The target was a bacterial protein containing a DUF695 domain, and the site examined was a patch formed by helices, strands and their connecting loops. The binder was a 66-residue miniprotein.

Target sequence: MSFLSRLFDRSAPQPVQDQAVLIYLDGQGLPDEVYTDCDLMTLEEKLEYELGSGKLGVVDGNEVGPREITIFLYGADAEAMVRGIEPILREYPLCNGARVVVRRGAPGAELREFLVEA

Starting binder sequence: GQNIYARDDEEAREIYDALSAEFPDVIELYEEDGELPVRAFLKDSGVTLKDIMKALSDYYTIIKRV

Co-folded model of the target and the binder:
Amino acid sequence: MSFLSRLFDRSAPQPVQDQAVLIYLDGQGLPDEVYTDCDLMTLEEKLEYELGSGKLGVVDGNEVGPREITIFLYGADAEAMVRGIEPILREYPLCNGARVVVRRGAPGAELREFLVEA
Amino acid sequence: GQNIYARDDEEAREIYDALSAEFPDVIELYEEDGELPVRAFLKDSGVTLKDIMKALSDYYTIIKRV
């Protein structure tokens, strides 16, 4: 009930929420204990909290493969999202060495990217 | 726990089948009213991110959105 009803409470389209932050986590190069001790749900909850639980943007999903993990964020201001989540990117071990792609517009817009420093 | 998203119901079933073969009784397939399915592993199951990534090694290529 609650999860679906929250989604349907947004019957009007979300104007200007076409910007994205894509977090490409390092899926194989971190110490093994990072992959056994960190979990994805915890990281996503931390990201959601720093996004103001929807005020700056949302965590809209992930893709997980054998060597890659990608987290998708969407909002109205990708640069503001990056600023909000920066402490998590620096502090959470699963984020070490991640490649972050910032898209300041709809798909096809200009991109910038950076690596999270260890 | 781990939430793993799929692009559609067919992919969700394939992921569920692959993970359930390795981790029976701890994988749930969530289906929302036309929304992307979300899988959740039980927090206390002992299934780690490493376990999930290993189990998926033969089944999927990660699709980048950028």

On the target, the site comprised helical residues D32, Y35, T36, L40, M41, T42 and E45, strand residues N62, E63, V64 and I69, and loop residues G27, C38, D39, G65, P66 and R67. All structures and outcomes were computed predictions, not measurements. Each mutant was built from, and compared with, the best design so far. Initially this was the starting binder, which could not be placed reliably on the target.

The first mutant changed K to R at position 43, in a binder loop, and K to D at position 50, in its second helix. Predicted affinity fell. One mutation kept a positive charge and the other reversed one, but with neither complex reliably modelled, contacts offered no explanation.

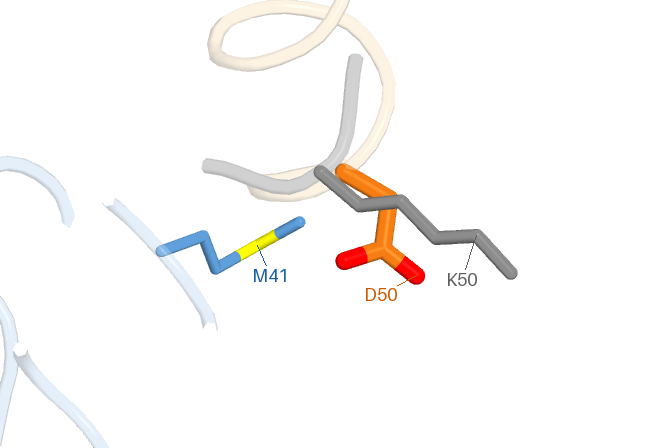
K to D at position 50 near target M41, with the old binder overlaid on the new pose, the old side chain in gray, the new one in orange and target residues in blue. Dashes in these pictures mark polar contacts in a single prediction; the discussion ignores those that don't recur across predictions.

Changing Y to H at loop position 5 and M to H at position 53, in the second helix, lowered predicted affinity. Two largely hydrophobic side chains became polar rings, and the binder's placement stayed uncertain.

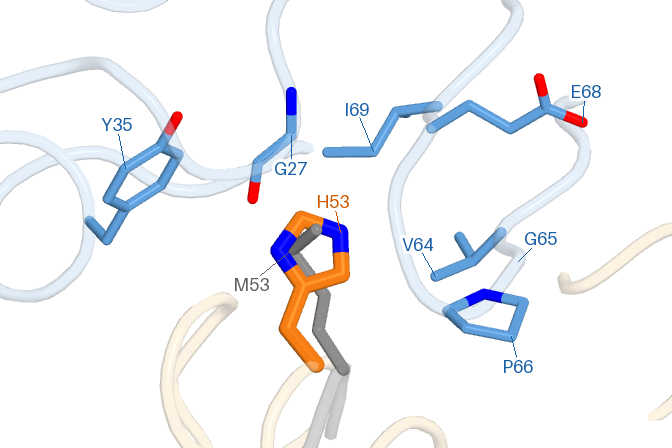
M to H at position 53, with target residues including G27, Y35, P66 and I69.

The next mutant combined D to T at loop position 33 with K to E at position 50 and L to S at position 56, both helical. Its predicted affinity dropped. The helix lost a positive charge and a hydrophobic side chain, but there was no dependable interface in which to trace the effect.

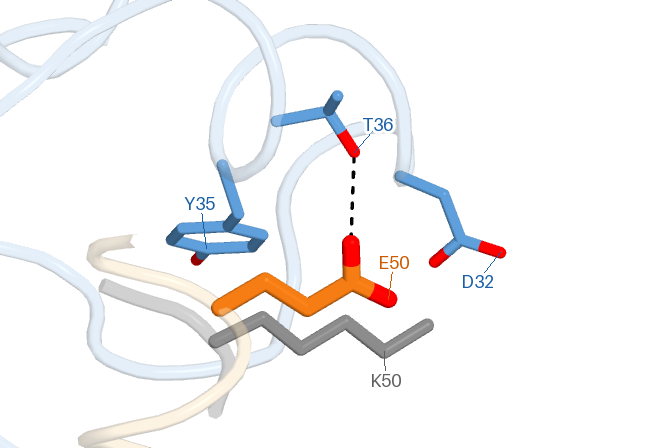
K to E at position 50, with target D32, Y35 and T36.

With K to D at position 50 and S to A at position 57, predicted affinity declined. Alanine generally suits a helix and aspartate does not, although the unresolved binding mode left the cause open.

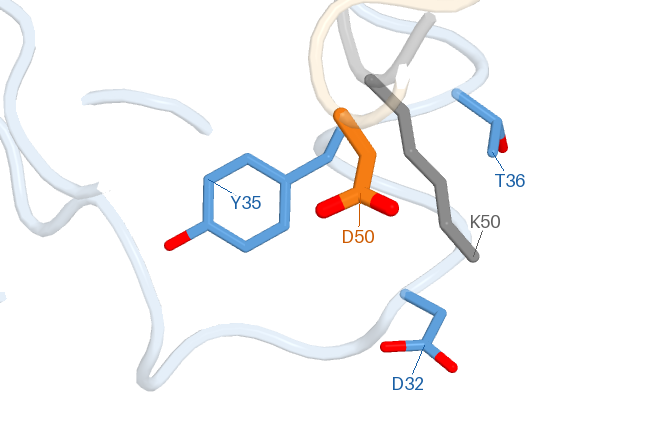
K to D at position 50, with target D32, Y35 and T36.

Mutating E to K at position 32, in the binder's first strand, and D to W at position 33 reduced predicted affinity. Trading two acidic residues for a basic and an aromatic one produced no credible complex.

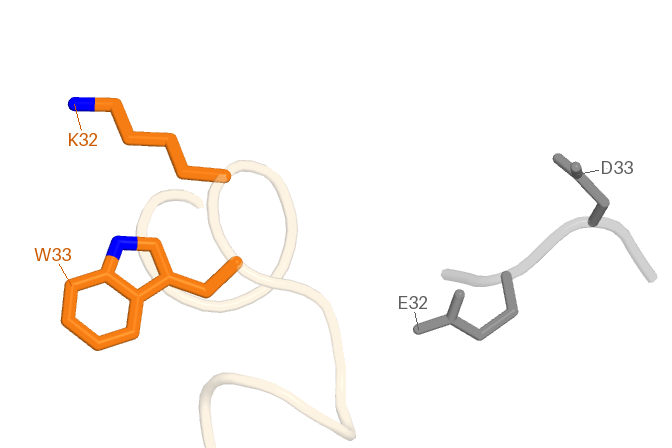
E to K at position 32 and D to W at position 33, with the old binder overlaid on the new pose and no target residue close enough to draw.

For E to D at position 32 together with L to R at position 49, in the second helix, predicted affinity decreased. The first shortened an acid and the second replaced a hydrophobic group with a charge, but neither could be tied to a contact.

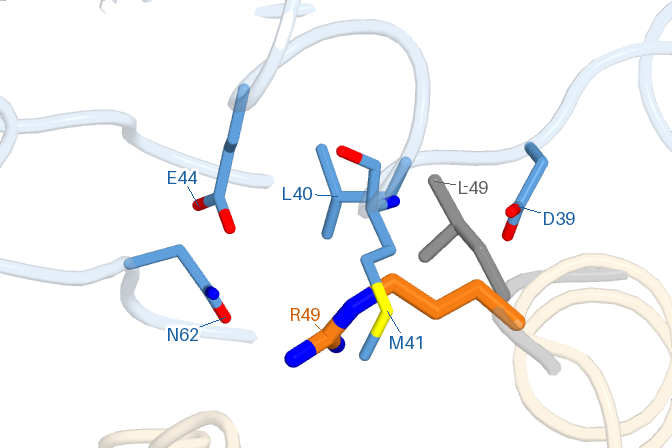
L to R at position 49 near target D39, L40 and M41, with the old binder overlaid on the new pose.

Another mutant carried N to S at loop position 3, E to I at position 35 in the second strand, and K to E at position 50. Predicted affinity fell, and the pose remained unsettled. Every mutant with an acid at binder position 50 had now lost ground, though always alongside other mutations.

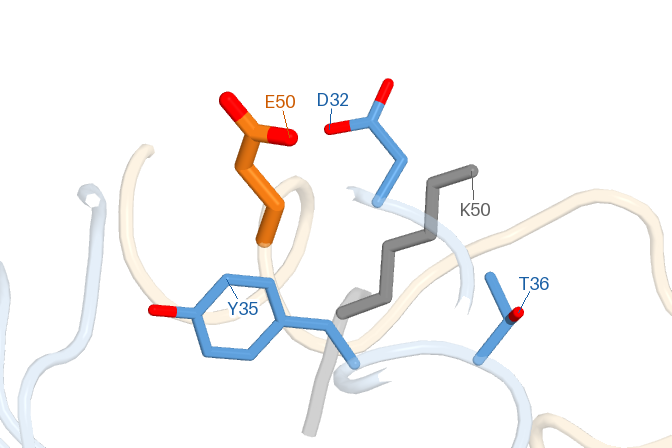
K to E at position 50, with target D32, Y35 and T36.

Introducing Q to K at position 2 and D to Y at position 33, both in loops, lowered predicted affinity. The binder became less negative overall but still had no defined position on the target.

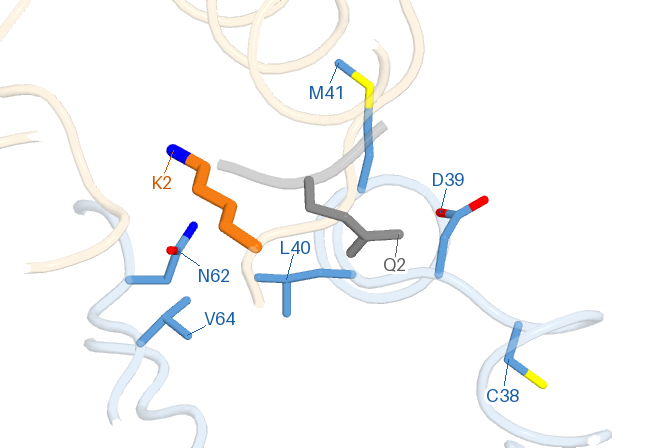
Q to K at position 2, with target residues including D39, L40, N62 and V64.

Y to Q at position 5, E to R at position 32 and T to N at loop position 48 together gave a fall in predicted affinity. Again the model was too uncertain to show why.

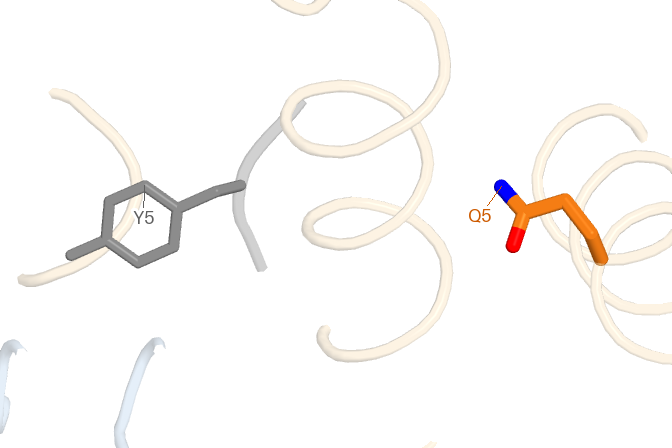
Y to Q at position 5, with the old binder overlaid on the new pose and no target residue close enough to draw.

With G to Y at position 1, P to Y at position 37 in the second strand, and K to R at position 43, predicted affinity rose sharply. A well-defined complex emerged. Binder R43 formed salt bridges with target D39 and E45, hydrogen-bonded to T42 and lay against M41, a setting suited to arginine's broad, positively charged tip. Binder Y1 made a hydrogen bond involving the backbone with target N62, while binder Y37 had no persistent target contact.

Arginine at position 43 had not been enough when paired with aspartate at position 50. In this pose binder K50 formed a salt bridge with target D32, suggesting that an acid there would be repelled. No mutation could be credited alone, and all three were carried forward in the new best design so far.

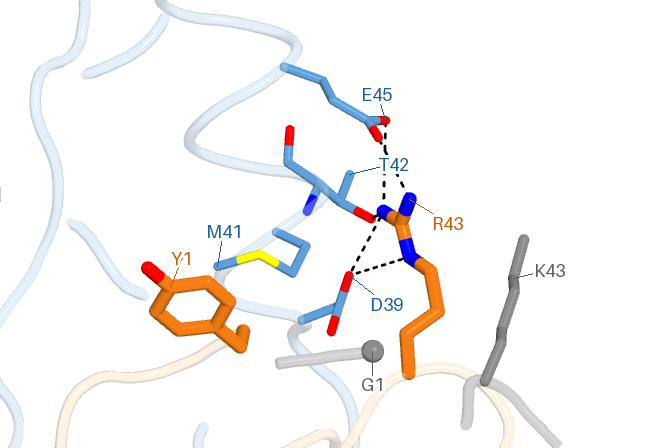
K to R at position 43 and G to Y at position 1, with target D39, M41, T42 and E45.

The following mutant changed R to Y at position 43, L to F at position 49 and K to Y at position 50, and predicted affinity fell steeply. Binder Y43 kept only the contact with target M41. Binder Y50 hydrogen-bonded to target D32 and touched Y35 and T36, but lacked the lysine's salt bridge. Binder F49 reached target Y35, D39, L40 and I69 in addition to L94, which the leucine had touched. The pose shifted, binder positions 49 and 50 lost their backbone hydrogen bonds to target Y35, and the N-terminal contacts rearranged. Wider aromatic contact apparently did not make up for the lost charge pairs and backbone bonds.

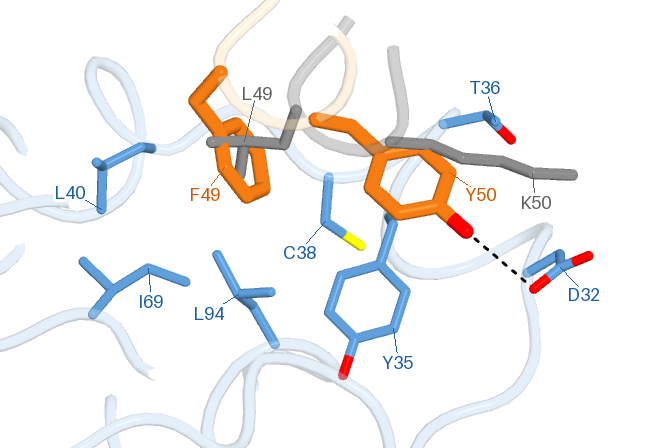
L to F at position 49 and K to Y at position 50, with target residues including D32, Y35, L40, I69 and L94.

Combining Y to W at position 1, L to F at position 49 and S to Q at position 57 caused a large fall in predicted affinity. The binder could no longer be placed reliably, so its former hydrogen bonds to target N62 and Y35 could not be followed. Binder S57 had only grazed target P66 and R67. Phenylalanine at position 49 was common to this loss and the preceding one, hinting that the ring fitted poorly, although it was never tested alone.

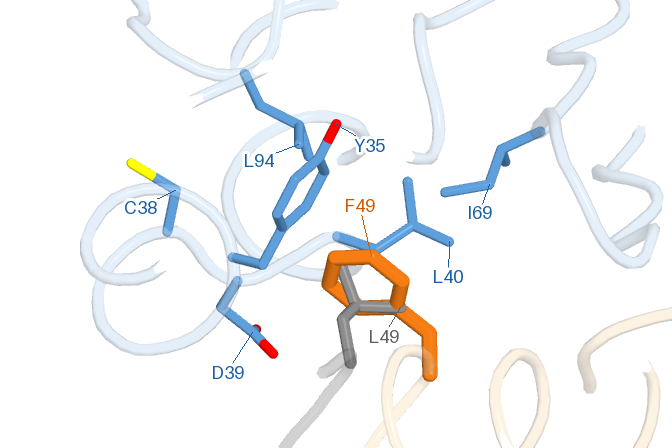
L to F at position 49, with target residues including Y35, L40, I69 and L94.

When L to E at position 56 was paired with S to L at position 57, predicted affinity dropped. Binder L56 had rested on target V64, G65 and P66, whereas the glutamate kept only G65 and P66. Binder I4 also lost target V64, and the new L57 lay against target P66. A charged group was probably a poor substitute for leucine on this nonpolar stretch.

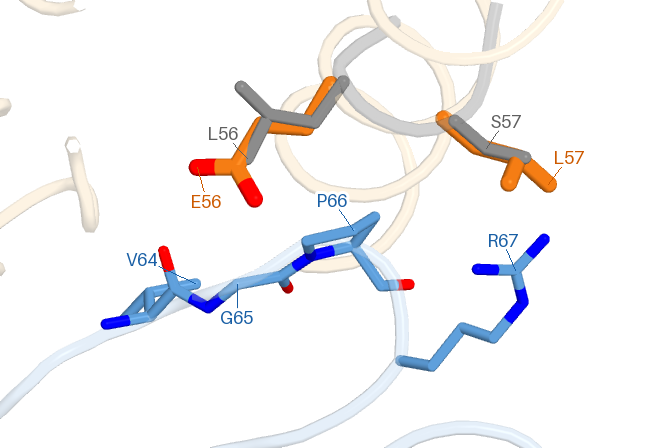
L to E at position 56 and S to L at position 57, with target V64, G65, P66 and R67.

Predicted affinity was next evaluated for L to Q at position 49 and M to Q at position 53, and it rose. Binder Q49 retained the backbone hydrogen bond with target Y35 and exchanged contact with L94 for contact with Y35 and I69. Binder M53 had leaned on target G27, P66, R67 and I69. The glutamine stayed against G27 and I69 while hydrogen-bonding to the backbone of G27, G65 and P66. Its flexible amide plausibly satisfied loop backbone groups that methionine could only cover. Polarity alone seemed insufficient, since histidine at 53 and arginine at 49 had appeared in earlier losses, albeit in a different background. Both glutamines were kept in the best design so far, their separate contributions unknown.

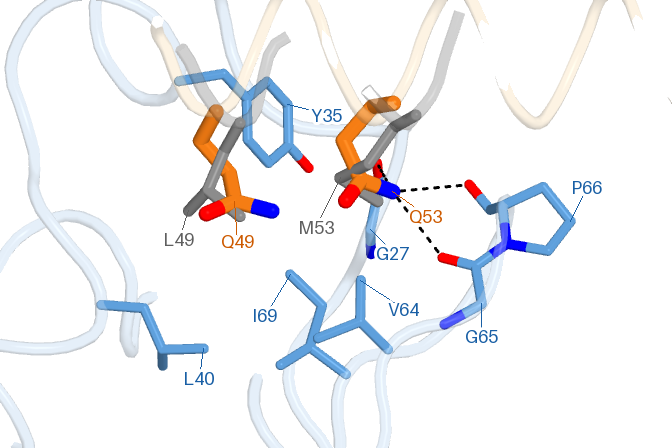
M to Q at position 53 and L to Q at position 49, with target residues including G27, Y35, G65, P66 and I69.

Changing Q to L at position 2 and T to Q at position 48 lowered predicted affinity markedly. Binder Q2 had lain against target L40 and V64, and binder T48 against target T36, but the mutant had no trustworthy pose. Leucine might have seemed suited to those hydrophobic neighbours, and the contacts did not explain the loss.

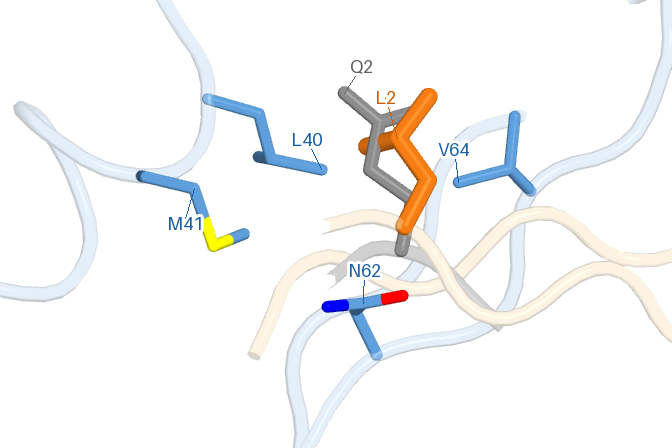
Q to L at position 2 near target L40, M41, N62 and V64, with the mutant overlaid on the earlier design's pose.

A mutant with Q to M at position 53 and Y to D at position 60, in the second helix, showed a steep fall in predicted affinity. The modelled complex became unreliable. Methionine could not reproduce the amide's hydrogen bonds to the target backbone, and aspartate removed a ring that had rested on target P66. Because methionine at 53 had supported a defined pose before, the loss of binder Y60 may have mattered considerably.

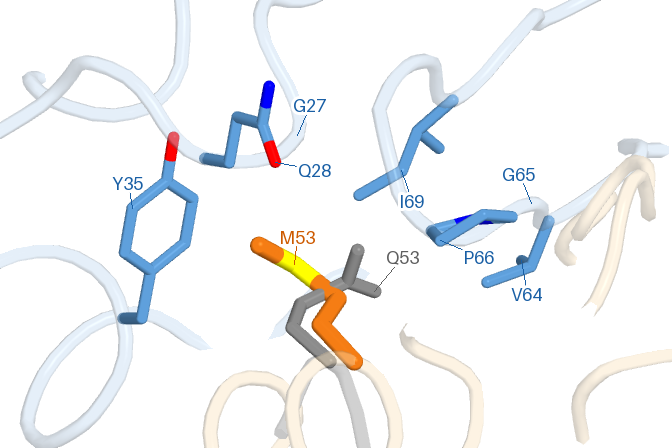
Q to M at position 53 near target residues including G27, G65, P66 and I69, with the mutant overlaid on the earlier design's pose.

The best design overall carried G to Y at position 1, P to Y at position 37, K to R at position 43, L to Q at position 49 and M to Q at position 53. Its predicted affinity was far above that of the starting binder, and its interface was modelled with confidence.

Final binder sequence: YQNIYARDDEEAREIYDALSAEFPDVIELYEEDGELYVRAFLRDSGVTQKDIQKALSDYYTIIKRV

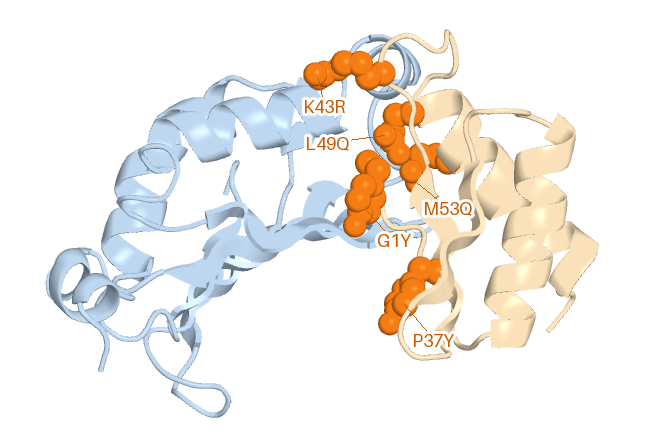
The final complex, with the target in pale blue, the binder in pale orange and side chains that differ from the start as orange spheres.

Although no mutation was tested singly, the predictions favored positive residues facing the target's acids: arginine at binder position 43 for D39, E45 and neighbouring T42, and lysine at position 50 for D32. They favored glutamine at binder position 49 against target Y35 and I69, and at position 53 for the backbone of target G27, G65 and P66. Leucine at binder position 56 and tyrosine at 60 supplied nonpolar cover for the target's V64 to P66 stretch. Binder residues 1 to 5 ran along target N62 to V64, held partly by backbone hydrogen bonds, and were best left as in the final design, as was binder T48 beside target T36. The predictions disfavored mutants with acids at binder positions 50, 56 or 60, or with aromatic rings at 43, 49 or 50.